Mutational analysis of a helical minibinder against a plasmid activator protein

The target, the plasmid replication, integration and excision activator from Micromonosporaceae, presents strands and loops in which hydrophobic side chains lie among charged groups, hydroxyls and exposed backbone. A binder must cover the nonpolar surface while leaving the polar groups either solvated or paired.

Target sequence: MGINPKSMIPIRFELMFSHGAQLITAIEPVMEFENGKSTGRQKVDQGTGEPIWSCTVLDNDPDTRGPAKSVKVQILSRVQPVPPSPIKVPGTSIEVTPVEFEGMAIRPYVAQVMEGRYKVAYSVFARDIVAPAPADFTPAGK

Starting design, a 66-residue minibinder with two helices: MSEEEEERREDRNFSRSRREFNRLLERFMVRGEPASPEDERRLRRNLRAFRRYDRYQERKARRRNR

Predicted complex (target, then binder):
Amino acid sequence: MGINPKSMIPIRFELMFSHGAQLITAIEPVMEFENGKSTGRQKVDQGTGEPIWSCTVLDNDPDTRGPAKSVKVQILSRVQPVPPSPIKVPGTSIEVTPVEFEGMAIRPYVAQVMEGRYKVAYSVFARDIVAPAPADFTPAGK
Amino acid sequence: MSEEEEERREDRNFSRSRREFNRLLERFMVRGEPASPEDERRLRRNLRAFRRYDRYQERKARRRNR
Repeated sequence: MGINPKSMIPIRFELMFSHGAQLITAIEPVMEFENGKSTGRQKVDQGTGEPIWSCTVLDNDPDTRGPAKSVKVQILSRVQPVPPSPIKVPGTSIEVTPVEFEGMAIRPYVAQVMEGRYKVAYSVFARDIVAPAPADFTPAGK
Repeated sequence: MSEEEEERREDRNFSRSRREFNRLLERFMVRGEPASPEDERRLRRNLRAFRRYDRYQERKARRRNR
């Protein structure tokens, strides 16, 4: 038995996003490119054979010294994922979309930070996007 | 502007917007404080900054995949 080089490491949502997450982009198909041009076909994950969708979430972790980046999540699904409905920030017209992911996994890779310096980074995958449990919206601060 | 300078600026702008956004959300959604029109404008500005940062990250990723 050999390990598939495209293998993903399962991870729980709560371990990856211990303070929850919010969707900040639409969920879009990832398009396949050939010779610098889109082929018009949606990219397929080689390890699972599933079409790839992409979105970006904001990590609700309040630690201001942690990573200052949004997190891209690739959803592997034959059907276009439907995000949960947004909720309104009280007293404003601003909407936020708290989300969770099911079937999460990561794929580590080596990323160059600067010349001669590298770090381990992770591609983040999921099988579905869902609304958080009703009692679990936890924004920054606690 | 060099690629390194652009990256530092983009990371700094995103970090600032994220901290402000999260602090405002805690005030309004956890502590129940009323939001002012100024607070609403800040939240909207932060959301725009997140979308700008996402587009920057996509451009950067495409350059590195060549």

All structures and binding changes described here are computed, and none has been confirmed by experiment. Each variant carries one mutation in the binder and is compared with its parent, the best design up to that point.

1. After Arg51Tyr, in helix 2, the predicted affinity is about the same. The arginine only grazes target Ile24 and Thr25, and the tyrosine finds no steady partner, so the ring appears to add little. The starting design remains the parent.

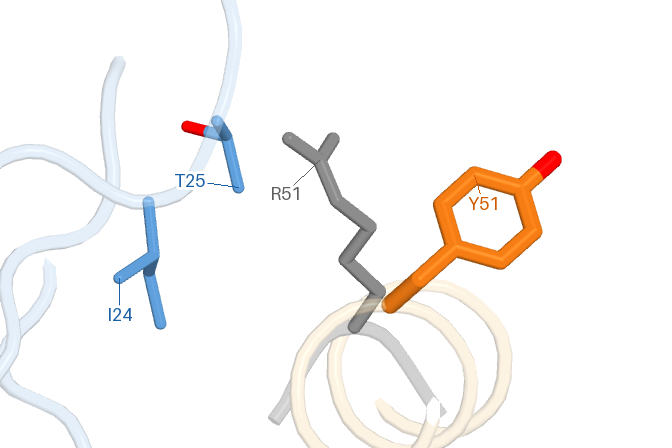
Arg51Tyr near target Ile24 and Thr25, with the old side chain in gray, the new one in orange and target residues in blue. Each close-up shows one of several predicted models, with close polar atoms joined by dashes; the text follows the consensus of the predictions, so the two can differ.

2. The Leu43Asp variant, in helix 2, is predicted to be a far weaker binder than the parent. Leucine rests against target Ile94, whereas the aspartate variant cannot be placed reliably on the target. A likely cause is the cost of desolvating a carboxylate against a hydrophobic side chain. Leucine stays.

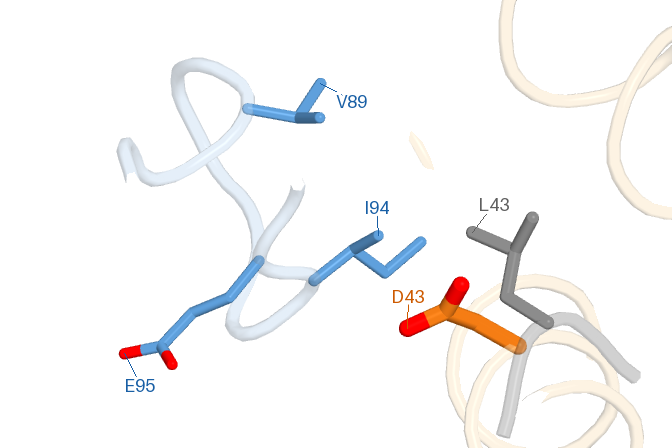
Leu43Asp with target Val89, Ile94 and Glu95.

3. For Glu40Ile, in helix 2, computed affinity is greatly diminished. Glutamate lies against target Thr92 and Ile94 and hydrogen bonds to the side chain and backbone of target Ser93; isoleucine keeps only the Thr92 contact. Although some contacts form elsewhere, binder Asp54 loses target Thr56, and binder Glu58 loses its salt bridge to target Lys72. The penalty may therefore extend along the helix, and the mutation is discarded.

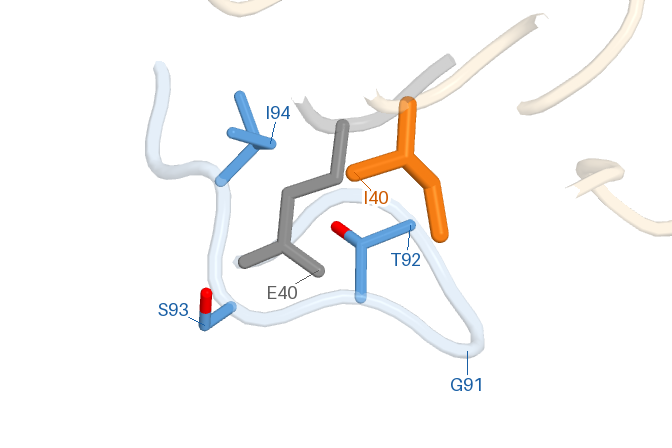
Glu40Ile with target Gly91, Thr92, Ser93 and Ile94.

4. After Arg44Met, in helix 2, the predicted affinity is lower. Methionine preserves the packing against target Ile94 but gives up the hydrogen bond to target Ser93. New contacts from binder Arg18 and Phe21 apparently do not compensate, and the arginine is kept.

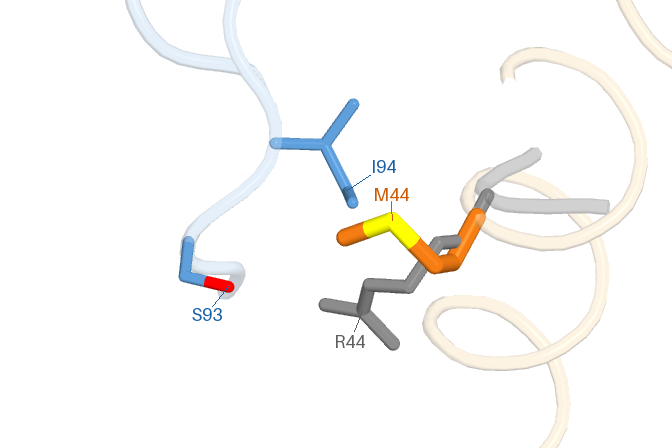
Arg44Met beside target Ser93 and Ile94.

5. The Ala35Leu variant, in the loop between the helices, is modelled as a much weaker binder. Alanine lightly brushes target Pro90, Gly91 and Thr92, and with leucine no dependable binding arrangement emerges. The larger side chain may not fit where the two loops meet, so alanine stays.

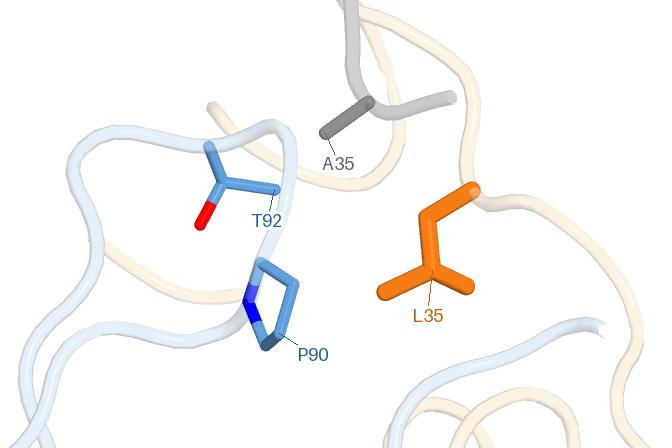
Ala35Leu near target Pro90 and Thr92.

6. For Gln57Leu, in helix 2, predicted affinity is diminished. A marginal contact with target Lys69 gives way to an equally marginal one with target Ser70. The contacts do not explain the decline, and the parent is unchanged.

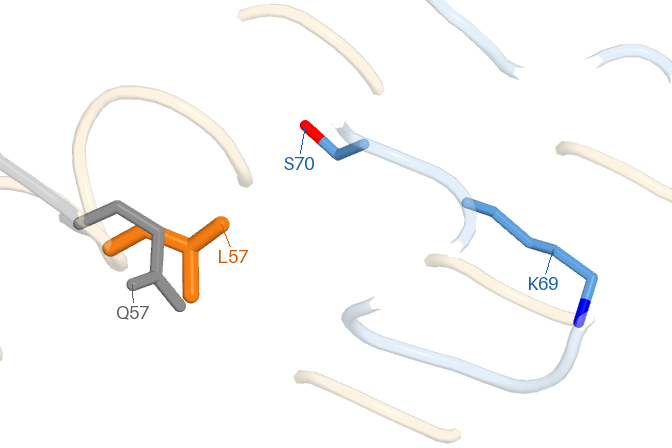
Gln57Leu with target Lys69 and Ser70.

7. After Gln57Trp, the computed affinity is lower. Tryptophan loses the faint contact with target Lys69 and settles on nothing else, while binder Asp54 no longer packs against target Thr56. Taken with the leucine result, this suggests that the position suits a polar side chain. Glutamine is retained.

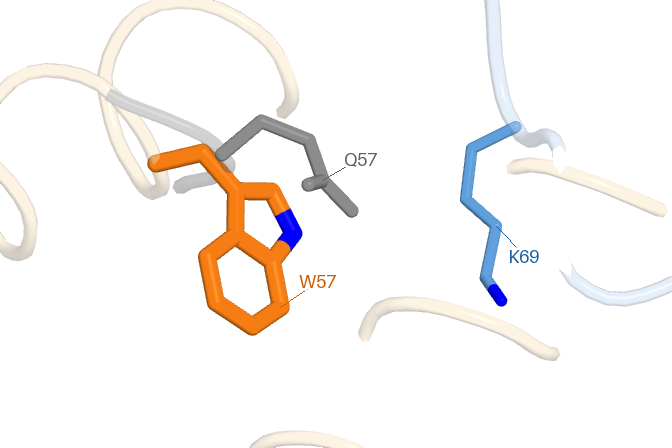
Gln57Trp near target Lys69.

8. The Ala35Lys variant is predicted to bind far more weakly than the parent and is dropped. Where alanine skims target Pro90 to Thr92, lysine leaves the binding geometry uncertain. A charged side chain thus fares as poorly as a hydrophobic one, which points to size or loop shape more than polarity.

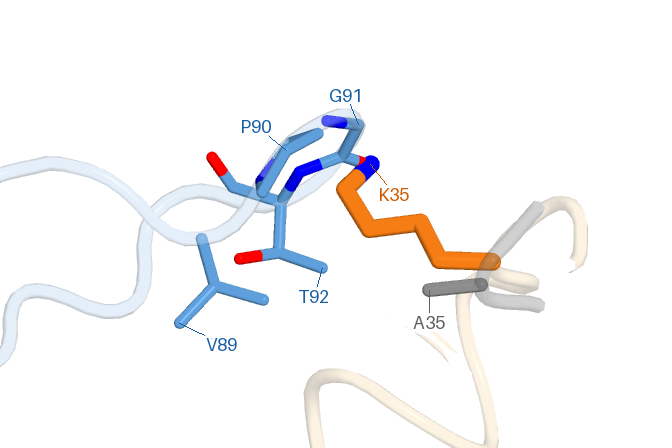
Ala35Lys laid onto the parent's pose, with target Val89, Pro90, Gly91 and Thr92.

9. For Glu40Gln, expected affinity is diminished. The amide keeps the packing against target Thr92 and Ile94 but does not reproduce the hydrogen bonds to target Ser93, and binder Asp54 loses its packing against target Thr56. Matching glutamate's shape seems insufficient, and glutamate stays.

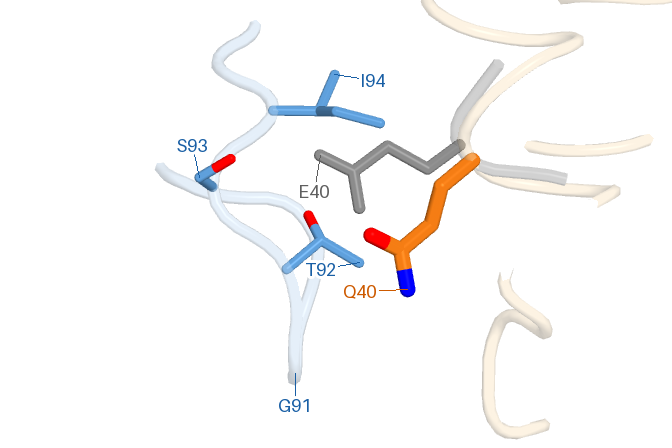
Glu40Gln with target Gly91 through Ile94.

10. After Glu26Ala, in helix 1, the predicted affinity is essentially unchanged. Packing against target Ala140 fades to a light touch, while binder Arg64 gains a hydrogen bond to the backbone of target Val113. This glutamate appears dispensable, but the mutation offers no advantage and is not carried forward.

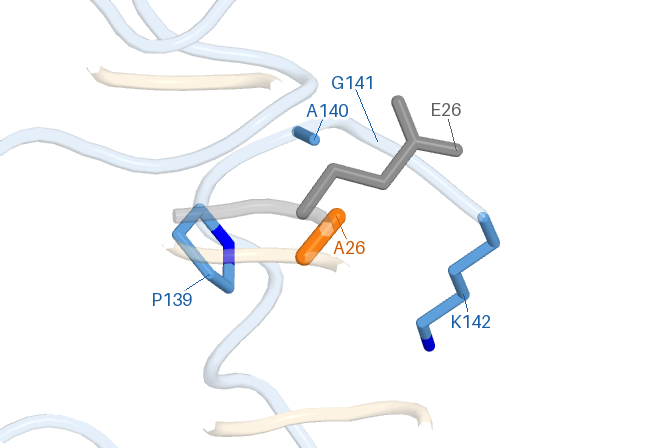
Glu26Ala near target Pro139, Ala140, Gly141 and Lys142.

11. The Arg18His variant, in helix 1, is predicted to be a stronger binder and becomes the parent. Arginine lies against target Leu58 and hydrogen bonds to the backbone of target Asp59 and Asp61. Histidine gives up the Asp61 bond, keeps the other interactions and adds packing against target Lys69; binder Tyr53 also meets target Ser70. A compact, largely neutral ring may sit comfortably beside the lysine, although the contacts do not establish this as the cause.

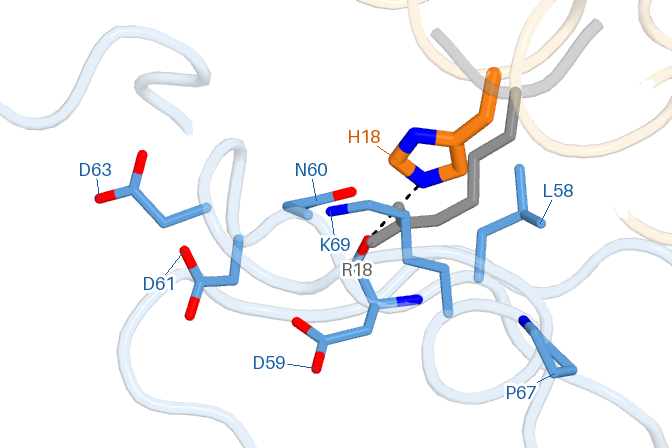
Arg18His with target Leu58, Asp59, Asp61 and Lys69.

12. For Asn22Leu, in helix 1, computed affinity is improved over the parent. Asparagine scarcely reaches target Asn60, whereas leucine fits against target Asn60, Pro62 and Pro139. The proline rings offer nonpolar surface that an aliphatic side chain can cover, which plausibly accounts for the gain. Arg18His/Asn22Leu becomes the parent.

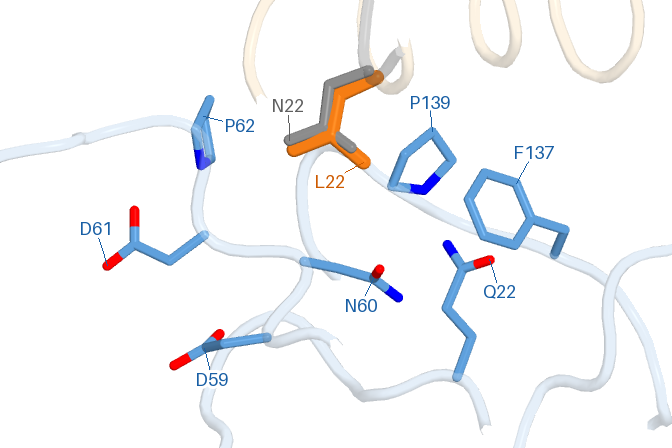
Asn22Leu among target Asn60, Pro62, Phe137 and Pro139.

13. After Arg51Leu, the predicted affinity is about the same. In this parent the arginine hydrogen bonds to the backbone of target Ile24, while leucine only brushes target Ile24 and Thr25. That bond seems to contribute little, consistent with the earlier tolerance of tyrosine. The mutation is not adopted.

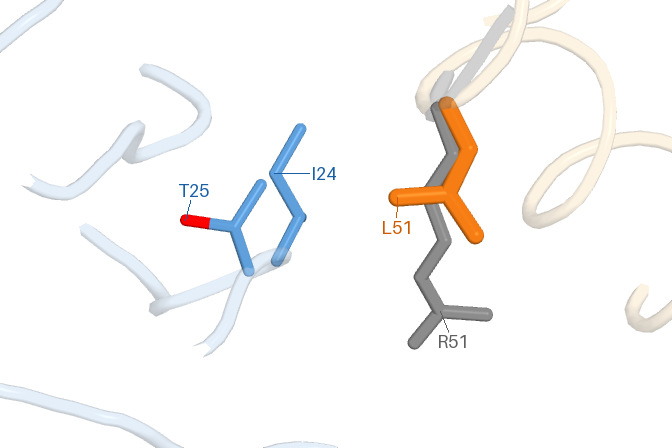
Arg51Leu beside target Ile24 and Thr25.

14. The Ala35Gly variant is modelled as a far weaker binder than the parent. Both residues only graze target Pro90, Gly91 and Thr92, but with glycine, binder Met29 loses its contact with target Val89. Since smaller and larger replacements are all costly, alanine may restrain the binder loop without crowding it, and it is kept.

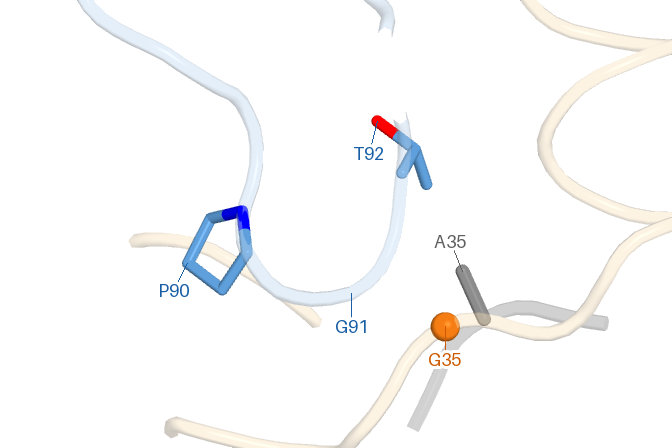
Ala35Gly with target Pro90, Gly91 and Thr92.

15. For Glu40Val, predicted affinity is diminished. Valine maintains the packing against target Thr92 and Ile94 but loses the hydrogen bonds to target Ser93, and binder Arg19 comes close to the like charge of target Lys69. As with isoleucine, a wholly nonpolar side chain may be ill suited to this hydroxyl-bearing stretch of loop. The parent stands.

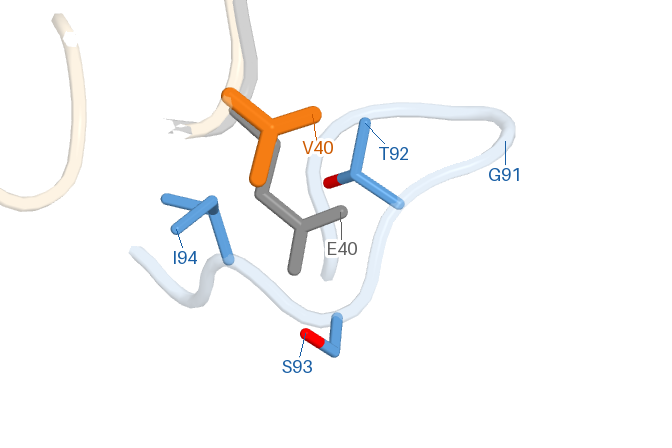
Glu40Val beside target Gly91 through Ile94.

16. After the reversion His18Arg, the computed affinity is about the same. Arginine keeps histidine's contacts with target Leu58, Asp59 and Lys69 and restores the hydrogen bond to the backbone of target Asp61. Histidine's earlier advantage is therefore not evident alongside binder Leu22, and may depend on the surrounding sequence. Histidine remains in the parent.

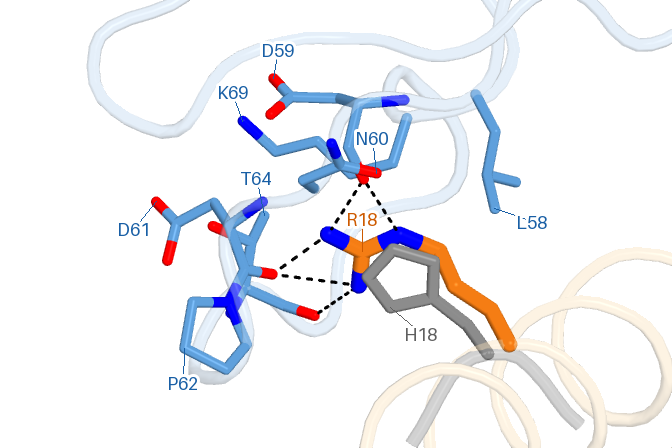
His18Arg with target Leu58, Asp59, Asp61 and Lys69.

17. The Glu40Thr variant is predicted to bind about as well as the parent and is not adopted. Threonine lies against target Thr92 and Ile94 without glutamate's hydrogen bonds to target Ser93, and binder Leu25 gains contact with target Val89. Loss of those bonds therefore cannot alone explain the other results at this position. Threonine resembles valine in shape, so its hydroxyl may help, but glutamine shows that polarity is not sufficient.

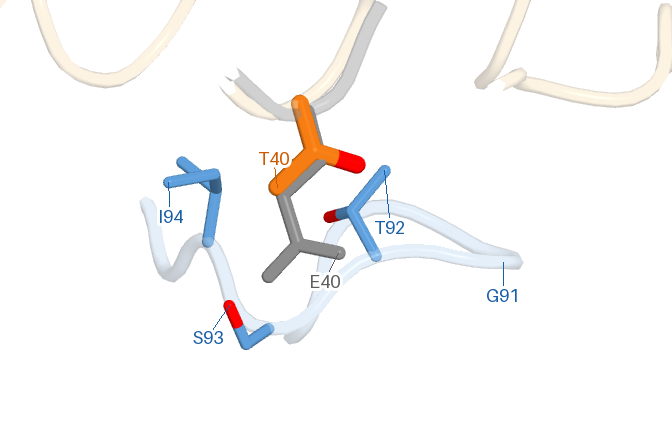
Glu40Thr with target Gly91, Thr92, Ser93 and Ile94.

The best design overall is Arg18His/Asn22Leu, which is predicted to bind far better than the starting design and has a confidently modelled interface.

Final sequence: MSEEEEERREDRNFSRSHREFLRLLERFMVRGEPASPEDERRLRRNLRAFRRYDRYQERKARRRNR

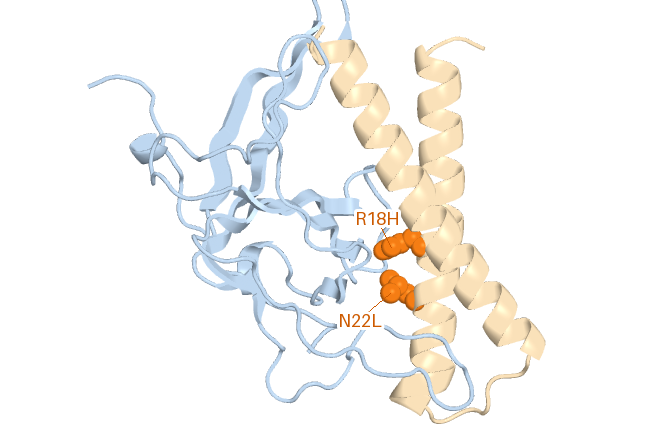
The final complex, with the target in pale blue, the binder in pale orange and the Arg18His/Asn22Leu side chains as orange spheres.

For this target, the predictions favor hydrophobic packing supported by polar contacts. Binder Phe14, Phe21 and Phe50 gather around target Leu58, and binder Leu25, Phe28 and Met29 cover a patch formed by target Ile87, Val89, Val96 and Phe137. Binder Asp54 and Glu58 pair with target Thr56 and Lys72, respectively. These roles rest on the modelled structure alone, as none of these positions is mutated.

Among the binder positions tested, the predictions favor leucine at 22 against target Pro62 and Pro139, leucine at 43 against target Ile94, and arginine at 44 to hydrogen bond to target Ser93. Position 18 suits a side chain that both packs and hydrogen bonds to the target backbone: histidine or, with binder Leu22 present, arginine. Position 40 suits glutamate or threonine, and position 35 alanine, while positions 26 and 51 tolerate the replacements tried. The predictions argue against bulk or glycine at 35, aspartate at 43, isoleucine, valine or glutamine at 40, and hydrophobic replacements at 44 and 57. Added hydrophobicity is favored only where the new side chain finds more target surface to cover.